# Reshaping a nanobody against ribosomal protein eL20

The surface covered by this nanobody was a stretch of β-sheet with an exposed strand edge, flanked by a hydrophobic patch against a helix and by a loop bearing an arginine. It belonged to large ribosomal subunit protein eL20 from unclassified Euryarchaeota. All structures and binding effects described here were computed, and none was measured in an experiment.

Target sequence: MKAYRLEGRFRMGRDWQAFSKELAATDEPSAREKLLSVIGSQHGVARKYIEIAKAVEVPSAEVRDHAVKYAVEAKR

Starting nanobody: EVQLVESGGGLVQPGGSLTLSCAASGSISGIYYMAWYRQAPGKKRELVAGILSSGFTIYMDSVKGRFTISRDNAKNSVYLQMNSLRAEDTAVYYCAAVDSYTFFTESDMAYWGQGTLVTVSS

In silico complex, binder last:
């Protein structure tokens, strides 16, 4: 389980909303799919209205989200 | 504590230009997103433009092509170049910032400036 930071925008109504979100996933494709699912479930936004501009792996020491940090470290 | 200080507002004729500035001060080491919001009398506050520390930008549709947001990460400062101003751009402009990784909705903003007035006389 690794930590990823994904950034981009999604459309809510007529306006775009930015995001930069930390997520725990096994690889980058899995992190991207998880982000799309989270935005879809929380904001009701279809995938065509979600743009991921950047996705990078983050060392566990640099993770700011405590739940993500716990998830990355708890497997061991 | 972090404080945001806006400057650059004023009175301008339609078609004119203004540059707004917002500087963050305090002990915070990283601000991941800075944005400009505006509120006209009797209207809800609305996002104008935002910029991530990575340089990724977002604009509301009505200002796209006329306004340009930029930031100086070393100074934790953000700027809004406003060109081709219209009467409908008249509002109090607020700088906002967030220091955590999240969805950057208005309710997620951690810090707000006092606002700077932009008046576009018709």
């Amino acid at each position: 389980m690794k930590a990823y930071r994904l950034e981009g925008r999604f459309r809510m109504g007529r306006d775009w909303q930015a995001f930069s979100k930390e997520l725990a996933a096994t690889d980058e494709p899995s992190a991207r799919e998880k982000l799309l699912s989270v935005i879809g479930s929380q904001h009701g936004v279809a995938r065509k209205y979600i743009e991921i501009a950047k996705a990078v792996e983050v060392p566990s020491a640099e993770v700011r989200d405590h739940a993500v940090k716990y998830a990355v470290e708890a497997k061991r | 504590e972090v404080q945001l200080v806006e400057s650059g507002g004023g009175l301008v004729q339609p078609g004119g230009s203004l540059t707004l500035s917002c500087a963050a001060s305090g002990s915070i080491s990283g601000i991941y997103y800075m944005a400009w919001y505006r509120q006209a009398p009797g209207k809800k506050r609305e996002l104008v433009a935002g910029i991530l520390s990575s340089g990724f930008t977002i604009y509301m549709d009505s200002v796209k092509g006329r306004f340009t947001i930029s930031r100086d990460n070393a100074k934790n400062s953000v700027y809004l170049q406003m060109n081709s101003l219209r009467a409908e751009d008249t509002a109090v402009y607020y700088c906002a910032a967030v220091d955590s990784y999240t969805f950057f909705t208005e309710s997620d903003m951690a810090y707000w400036g006092q606002g700077t007035l932009v008046t576009v006389s018709s």

Residues were numbered sequentially along each chain, without an antibody numbering scheme. Each mutant was compared with the parent sequence, meaning the best design up to that point.

## 1. Ile31Leu/Ile58Leu

Were the binder to take on Ile31Leu/Ile58Leu, the predicted result would be little change in binding. Position 31 in CDR1 made no lasting contact with either side chain. In CDR2, Leu58 lay against target Arg9, Trp16, Gln17 and Ala18, just as its isomer isoleucine had. The parent sequence was kept.

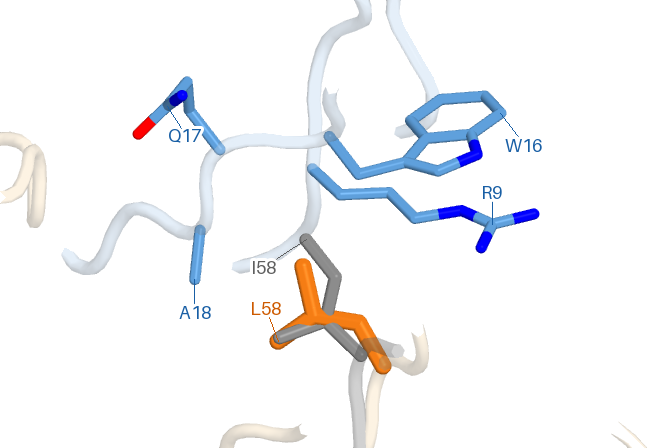
Ile58Leu, with the old side chain in gray, the new one in orange, and target Arg9, Trp16, Gln17 and Ala18 in blue. Each close-up shows one of several predicted models, with close polar atoms joined by dashes; the text counts only contacts that most of the models share.

## 2. Leu52Phe/Phe104Tyr

Modelling Leu52Phe/Phe104Tyr suggested essentially unchanged binding. In CDR2, the larger Phe52 kept leucine's contact with target Glu7 and also reached Ala18, Phe19 and Ser20. In CDR3, Tyr104 preserved the packing of Phe104 and its backbone hydrogen bond to target Ala18. Binder Glu46 came near the like-charged target Asp15, possibly offsetting the added packing. Neither replacement was retained.

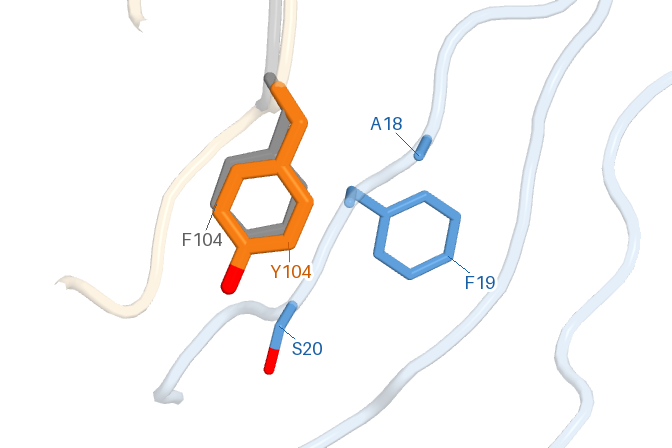
Phe104Tyr beside target Ala18, Phe19 and Ser20.

## 3. Tyr33Phe/Val98Ser

The expected effect of Tyr33Phe/Val98Ser on affinity was negligible. The CDR1 ring at position 33 rested on target Ala18 with or without its hydroxyl, and position 98 in CDR3 stayed out of contact. Among shifts elsewhere, binder Tyr101 left target Arg5, Ser20 and Glu22 for Asp65, and binder Asp61 gained a hydrogen bond to target Trp16. The parent sequence stood.

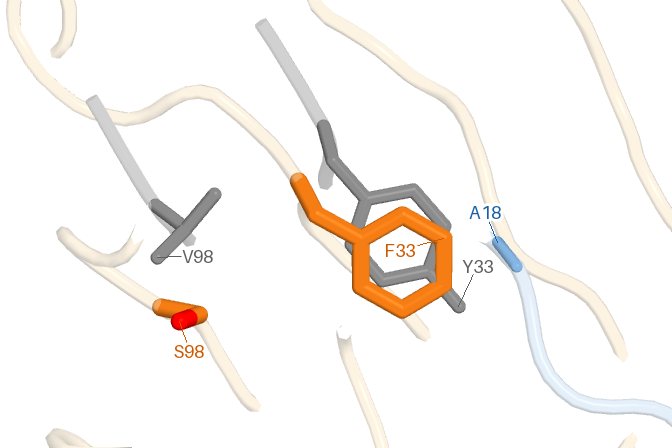
Tyr33Phe/Val98Ser with target Ala18.

## 4. Tyr101Arg/Phe103Thr

Tyr101Arg/Phe103Thr was expected to leave binding about as it was. In CDR3, Tyr101 had covered target Arg5, Ser20, Glu22 and Arg64, whereas arginine only grazed Ser20. Phe103 had nestled among target Phe10, Phe19, Lys21, Val38 and Ile39, of which threonine reached only Phe10. The contacts did not explain why so much packing could be spared. The mutant was set aside.

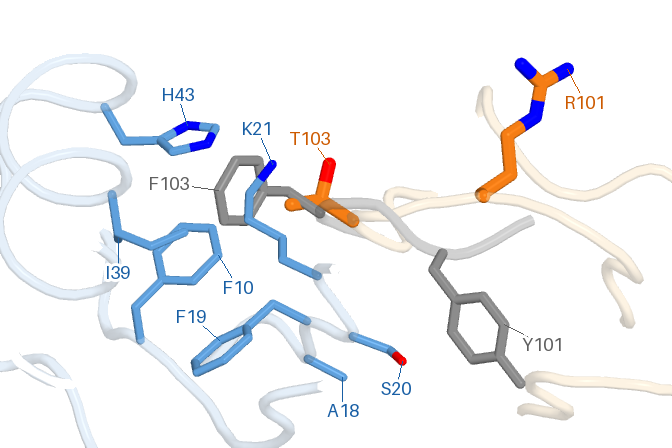
Tyr101Arg/Phe103Thr with target residues including Phe10, Phe19, Ser20 and Ile39.

## 5. Phe103Trp

Once Phe103Trp was in the sequence, computed affinity was about the same. The indole kept phenylalanine's partners, extended to target Leu35 and His43, and hydrogen-bonded to Gln42. Together with mutant 4, this suggested that filling the hydrophobic patch was not what limited this design. Phe103 stayed.

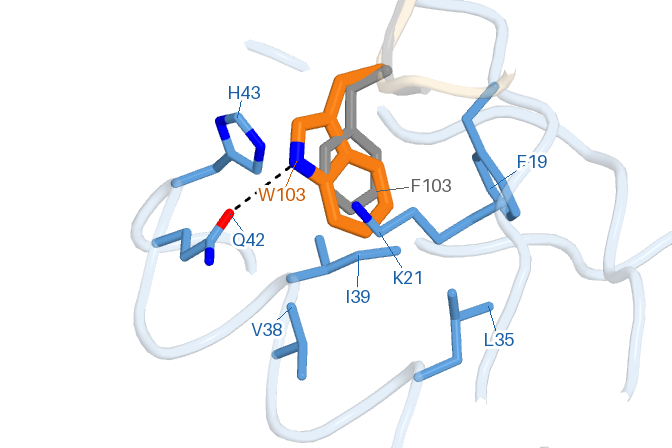
Phe103Trp among target Phe19, Lys21, Leu35, Val38, Ile39, Gln42 and His43.

## 6. Tyr32Phe/Tyr101Phe

Were the binder to carry Tyr32Phe/Tyr101Phe, modelled binding would hardly change. Without its hydroxyl, CDR1 residue 32 lost a hydrogen bond to target Arg64 and merely brushed it, while Phe101 kept tyrosine's packing. Neither hydroxyl appeared essential, and the parent sequence was retained.

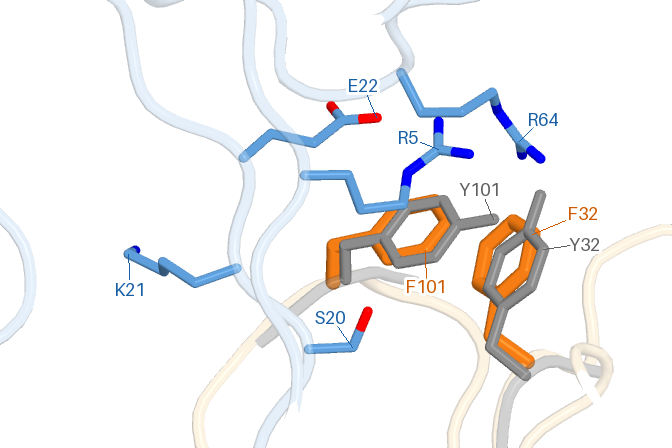
Tyr32Phe/Tyr101Phe with target Arg5, Ser20, Lys21, Glu22 and Arg64.

## 7. Tyr33Phe/Ser54Asn

Evaluating Tyr33Phe/Ser54Asn suggested poorer predicted binding. In the parent sequence, Tyr33 touched target Ala18 and Ser54 in CDR2 hydrogen-bonded to target Glu7. The mutant could not be placed reliably on the target, so its contacts were unknown. Because Tyr33Phe had been tolerated in mutant 3, suspicion fell on asparagine, which may have been too long to replace serine beside Glu7. The pair was dropped.

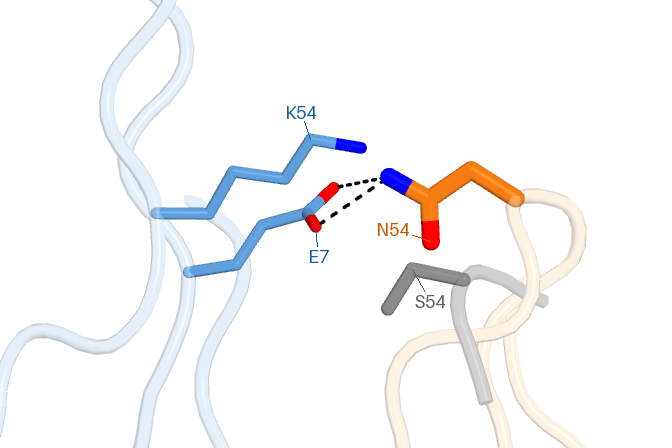
Ser54Asn near target Glu7 and Lys54.

## 8. Ile58Asp/Thr105Arg

The predicted effect of Ile58Asp/Thr105Arg on affinity was detrimental. Ile58 had packed against target Trp16 and its neighbours, while Thr105 in CDR3 had skimmed target Gln17. No dependable arrangement of the new complex emerged. Burying a carboxylate in place of a hydrocarbon could have been costly even near target Arg9, but the bulky Arg105 might also have been responsible. Both were discarded.

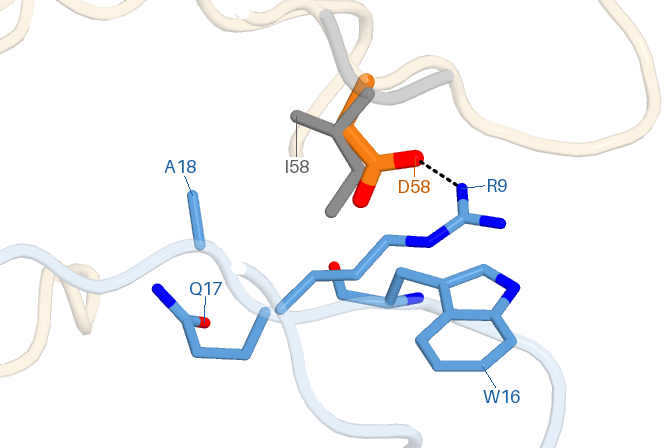
Ile58Asp with target Arg9, Trp16, Gln17 and Ala18.

## 9. Tyr32Glu/Leu52Thr

Tyr32Glu/Leu52Thr was expected to improve binding. Glu32 formed a salt bridge with target Arg64 in place of tyrosine's hydrogen bond and packing. Thr52 still lay against target Glu7 but also gave it a hydrogen bond, which leucine's side chain could not do. Binder Asp99 gained a backbone hydrogen bond to target Arg64 as well. Each replacement offered a charged target residue a suitable partner, so either could have helped. This mutant became the parent sequence.

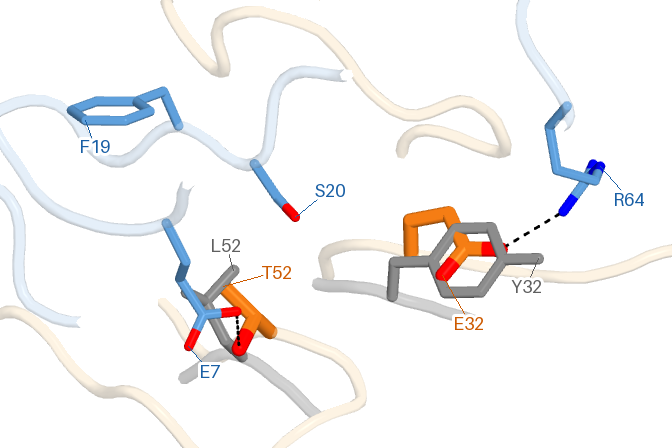
Tyr32Glu/Leu52Thr with target Glu7, Phe19, Ser20 and Arg64.

## 10. Glu32Thr/Ile58Leu

Once Glu32Thr/Ile58Leu was in place, predicted affinity was higher. Thr32 gave up the salt bridge and scarcely met target Arg64, which instead formed a backbone hydrogen bond with binder Gly30. Leu58 kept isoleucine's partners, and a salt bridge between binder Asp61 and target Arg11 disappeared. Since Ile58Leu had shown no benefit in mutant 1, the shorter residue 32 may have let CDR1 settle better, though the contacts left this uncertain. Both replacements were carried forward.

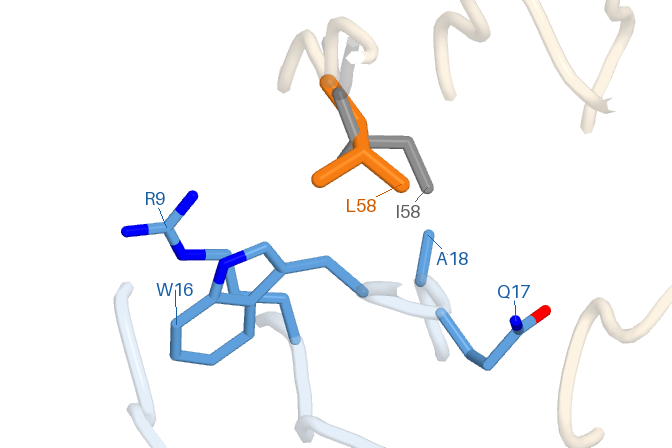
Ile58Leu against target Arg9, Trp16, Gln17 and Ala18.

## 11. Phe56Arg/Phe103Val

Were the binder to take on Phe56Arg/Phe103Val, the result would be a large predicted loss of binding. Phe56 in CDR2 had lain across target Glu7, Gly8, Arg9 and Ala53, but arginine reached only Ala53. Val103 held target Phe10 and Phe19 while losing Lys21, Val38 and Ile39. A small residue 103 had been tolerated in mutant 4, albeit in an earlier parent sequence, so losing the flat ring over target Gly8 seemed the likelier cause. The mutant was rejected.

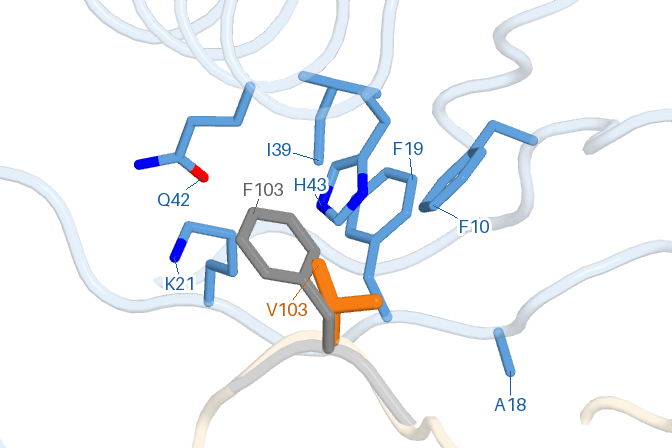
Phe103Val with target residues including Phe10, Phe19, Lys21 and Ile39.

## 12. Thr52Leu/Val98Thr

Modelling Thr52Leu/Val98Thr suggested much poorer binding. Leu52 touched target Glu7 without hydrogen-bonding to it, and residue 98 remained out of contact. Binder Phe56 also lost its packing on target Glu7, as did binder Thr105 on target Gln17. This pointed to the Thr52 hydroxyl, although an indirect effect of Thr98 could not be excluded. The parent sequence was kept.

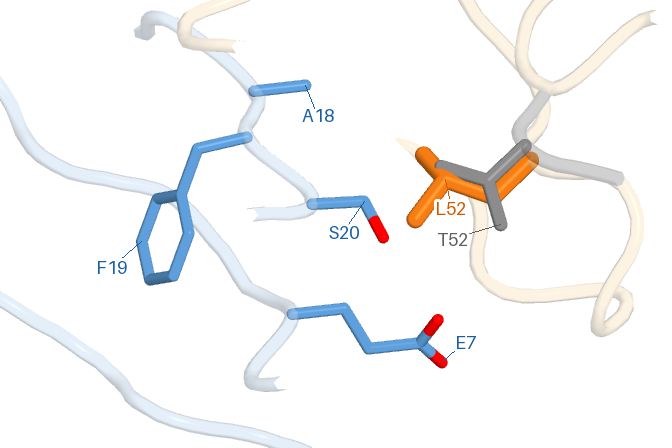
Thr52Leu with target Glu7, Ala18, Phe19 and Ser20.

## 13. Asp108Asn

The computed effect of Asp108Asn on affinity was beneficial. Neither side chain at this CDR3 position made a persistent contact with the target, so contacts offered no explanation. Removing a negative charge may have altered the loop's shape or its longer-range electrostatics. Asn108 entered the parent sequence.

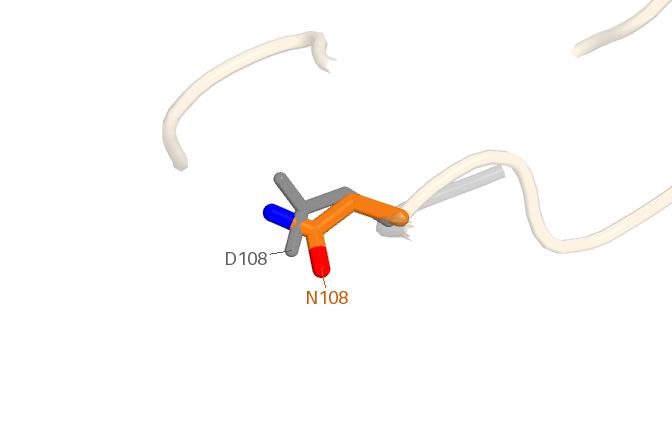
Asp108Asn, with no target residue near enough to be drawn.

## 14. Thr32Tyr/Thr52Leu

Thr32Tyr/Thr52Leu, which restored two starting residues, was expected to weaken binding greatly. Tyr32 regained its hydrogen bond to target Arg64, but binder Gly30 lost its own. Target Glu7 again lost both the hydrogen bond from residue 52 and its contact with binder Phe56. The resemblance to mutant 12 strengthened the case for Thr52, and both threonines stayed.

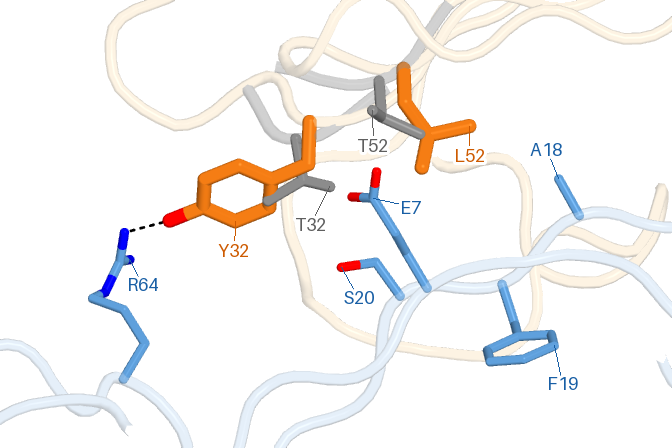
Thr32Tyr/Thr52Leu with target Glu7, Ala18, Phe19, Ser20 and Arg64.

## 15. Leu58Ile/Asn108Asp

Once Leu58Ile/Asn108Asp was in the sequence, modelled affinity was lower. Ile58 met the same target residues as leucine, residue 108 still met none, and binder Asp61 recovered its salt bridge with target Arg11. In light of mutant 13, the returning charge at position 108 was the more plausible cause. Neither replacement was adopted.

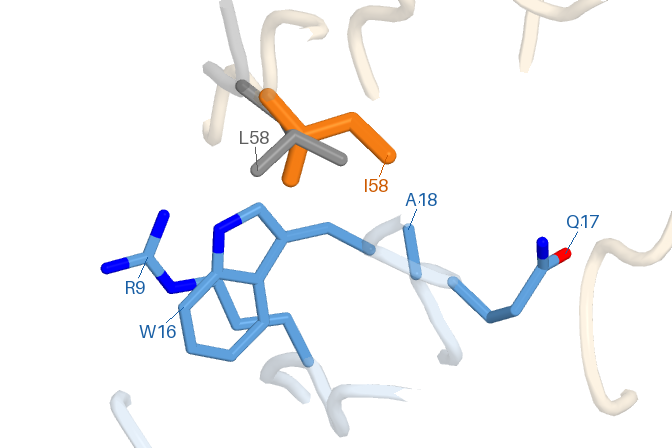
Leu58Ile beside target Arg9, Trp16, Gln17 and Ala18.

## 16. Gly30Pro/Ser100Thr

Were the binder to adopt Gly30Pro/Ser100Thr, predicted binding would stay much the same. Pro30 preserved CDR1's backbone hydrogen bond to target Arg64, presumably through the carbonyl that proline and glycine both offer. In CDR3, Thr100 brushed that arginine as lightly as serine had. The parent sequence was left as it was.

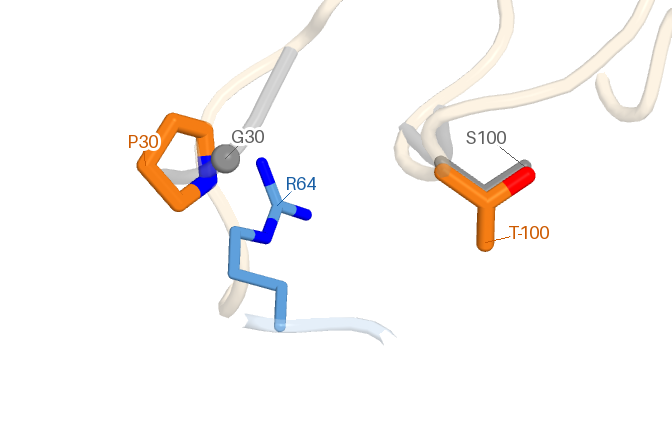
Gly30Pro/Ser100Thr near target Arg64.

## What eL20 asked of a binder

The best design was mutant 13, which differed from the start by Tyr32Thr/Leu52Thr/Ile58Leu/Asp108Asn. It was predicted to bind far better than the starting nanobody, with a confidently modelled interface.

Final sequence: EVQLVESGGGLVQPGGSLTLSCAASGSISGITYMAWYRQAPGKKRELVAGITSSGFTLYMDSVKGRFTISRDNAKNSVYLQMNSLRAEDTAVYYCAAVDSYTFFTESNMAYWGQGTLVTVSS

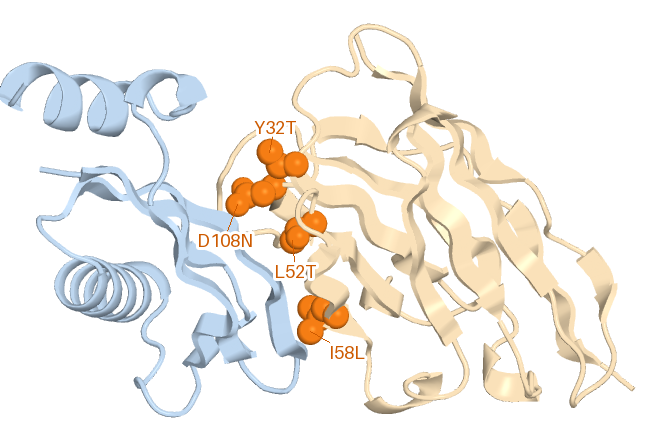
The final complex, with the target in pale blue, the binder in pale orange and the side chains that differ from the start as orange spheres.

In the models, CDR3 paired with the target's strand edge through backbone hydrogen bonds from Thr102 to target Ser20 and from Phe104 to target Ala18. Binder Tyr101 and Phe103 packed broadly, yet tolerated replacement in the starting design, and a larger ring at 103 brought no gain. Target Arg64 was held through backbone hydrogen bonds with binder Gly30 and Asp99, with no apparent need for a salt bridge from position 32, where threonine served.

The predictions appeared most demanding in CDR2. They favored the small hydroxyl side chains of Thr52 and Ser54 facing target Glu7, an aromatic residue 56 over target Gly8, and an aliphatic residue 58 against target Trp16. Away from the interface, they preferred neutral asparagine to aspartate at binder position 108. They argued against leucine at 52, asparagine at 54, arginine at 56 and aspartate at 58, with the caution that each of these was introduced only alongside another replacement.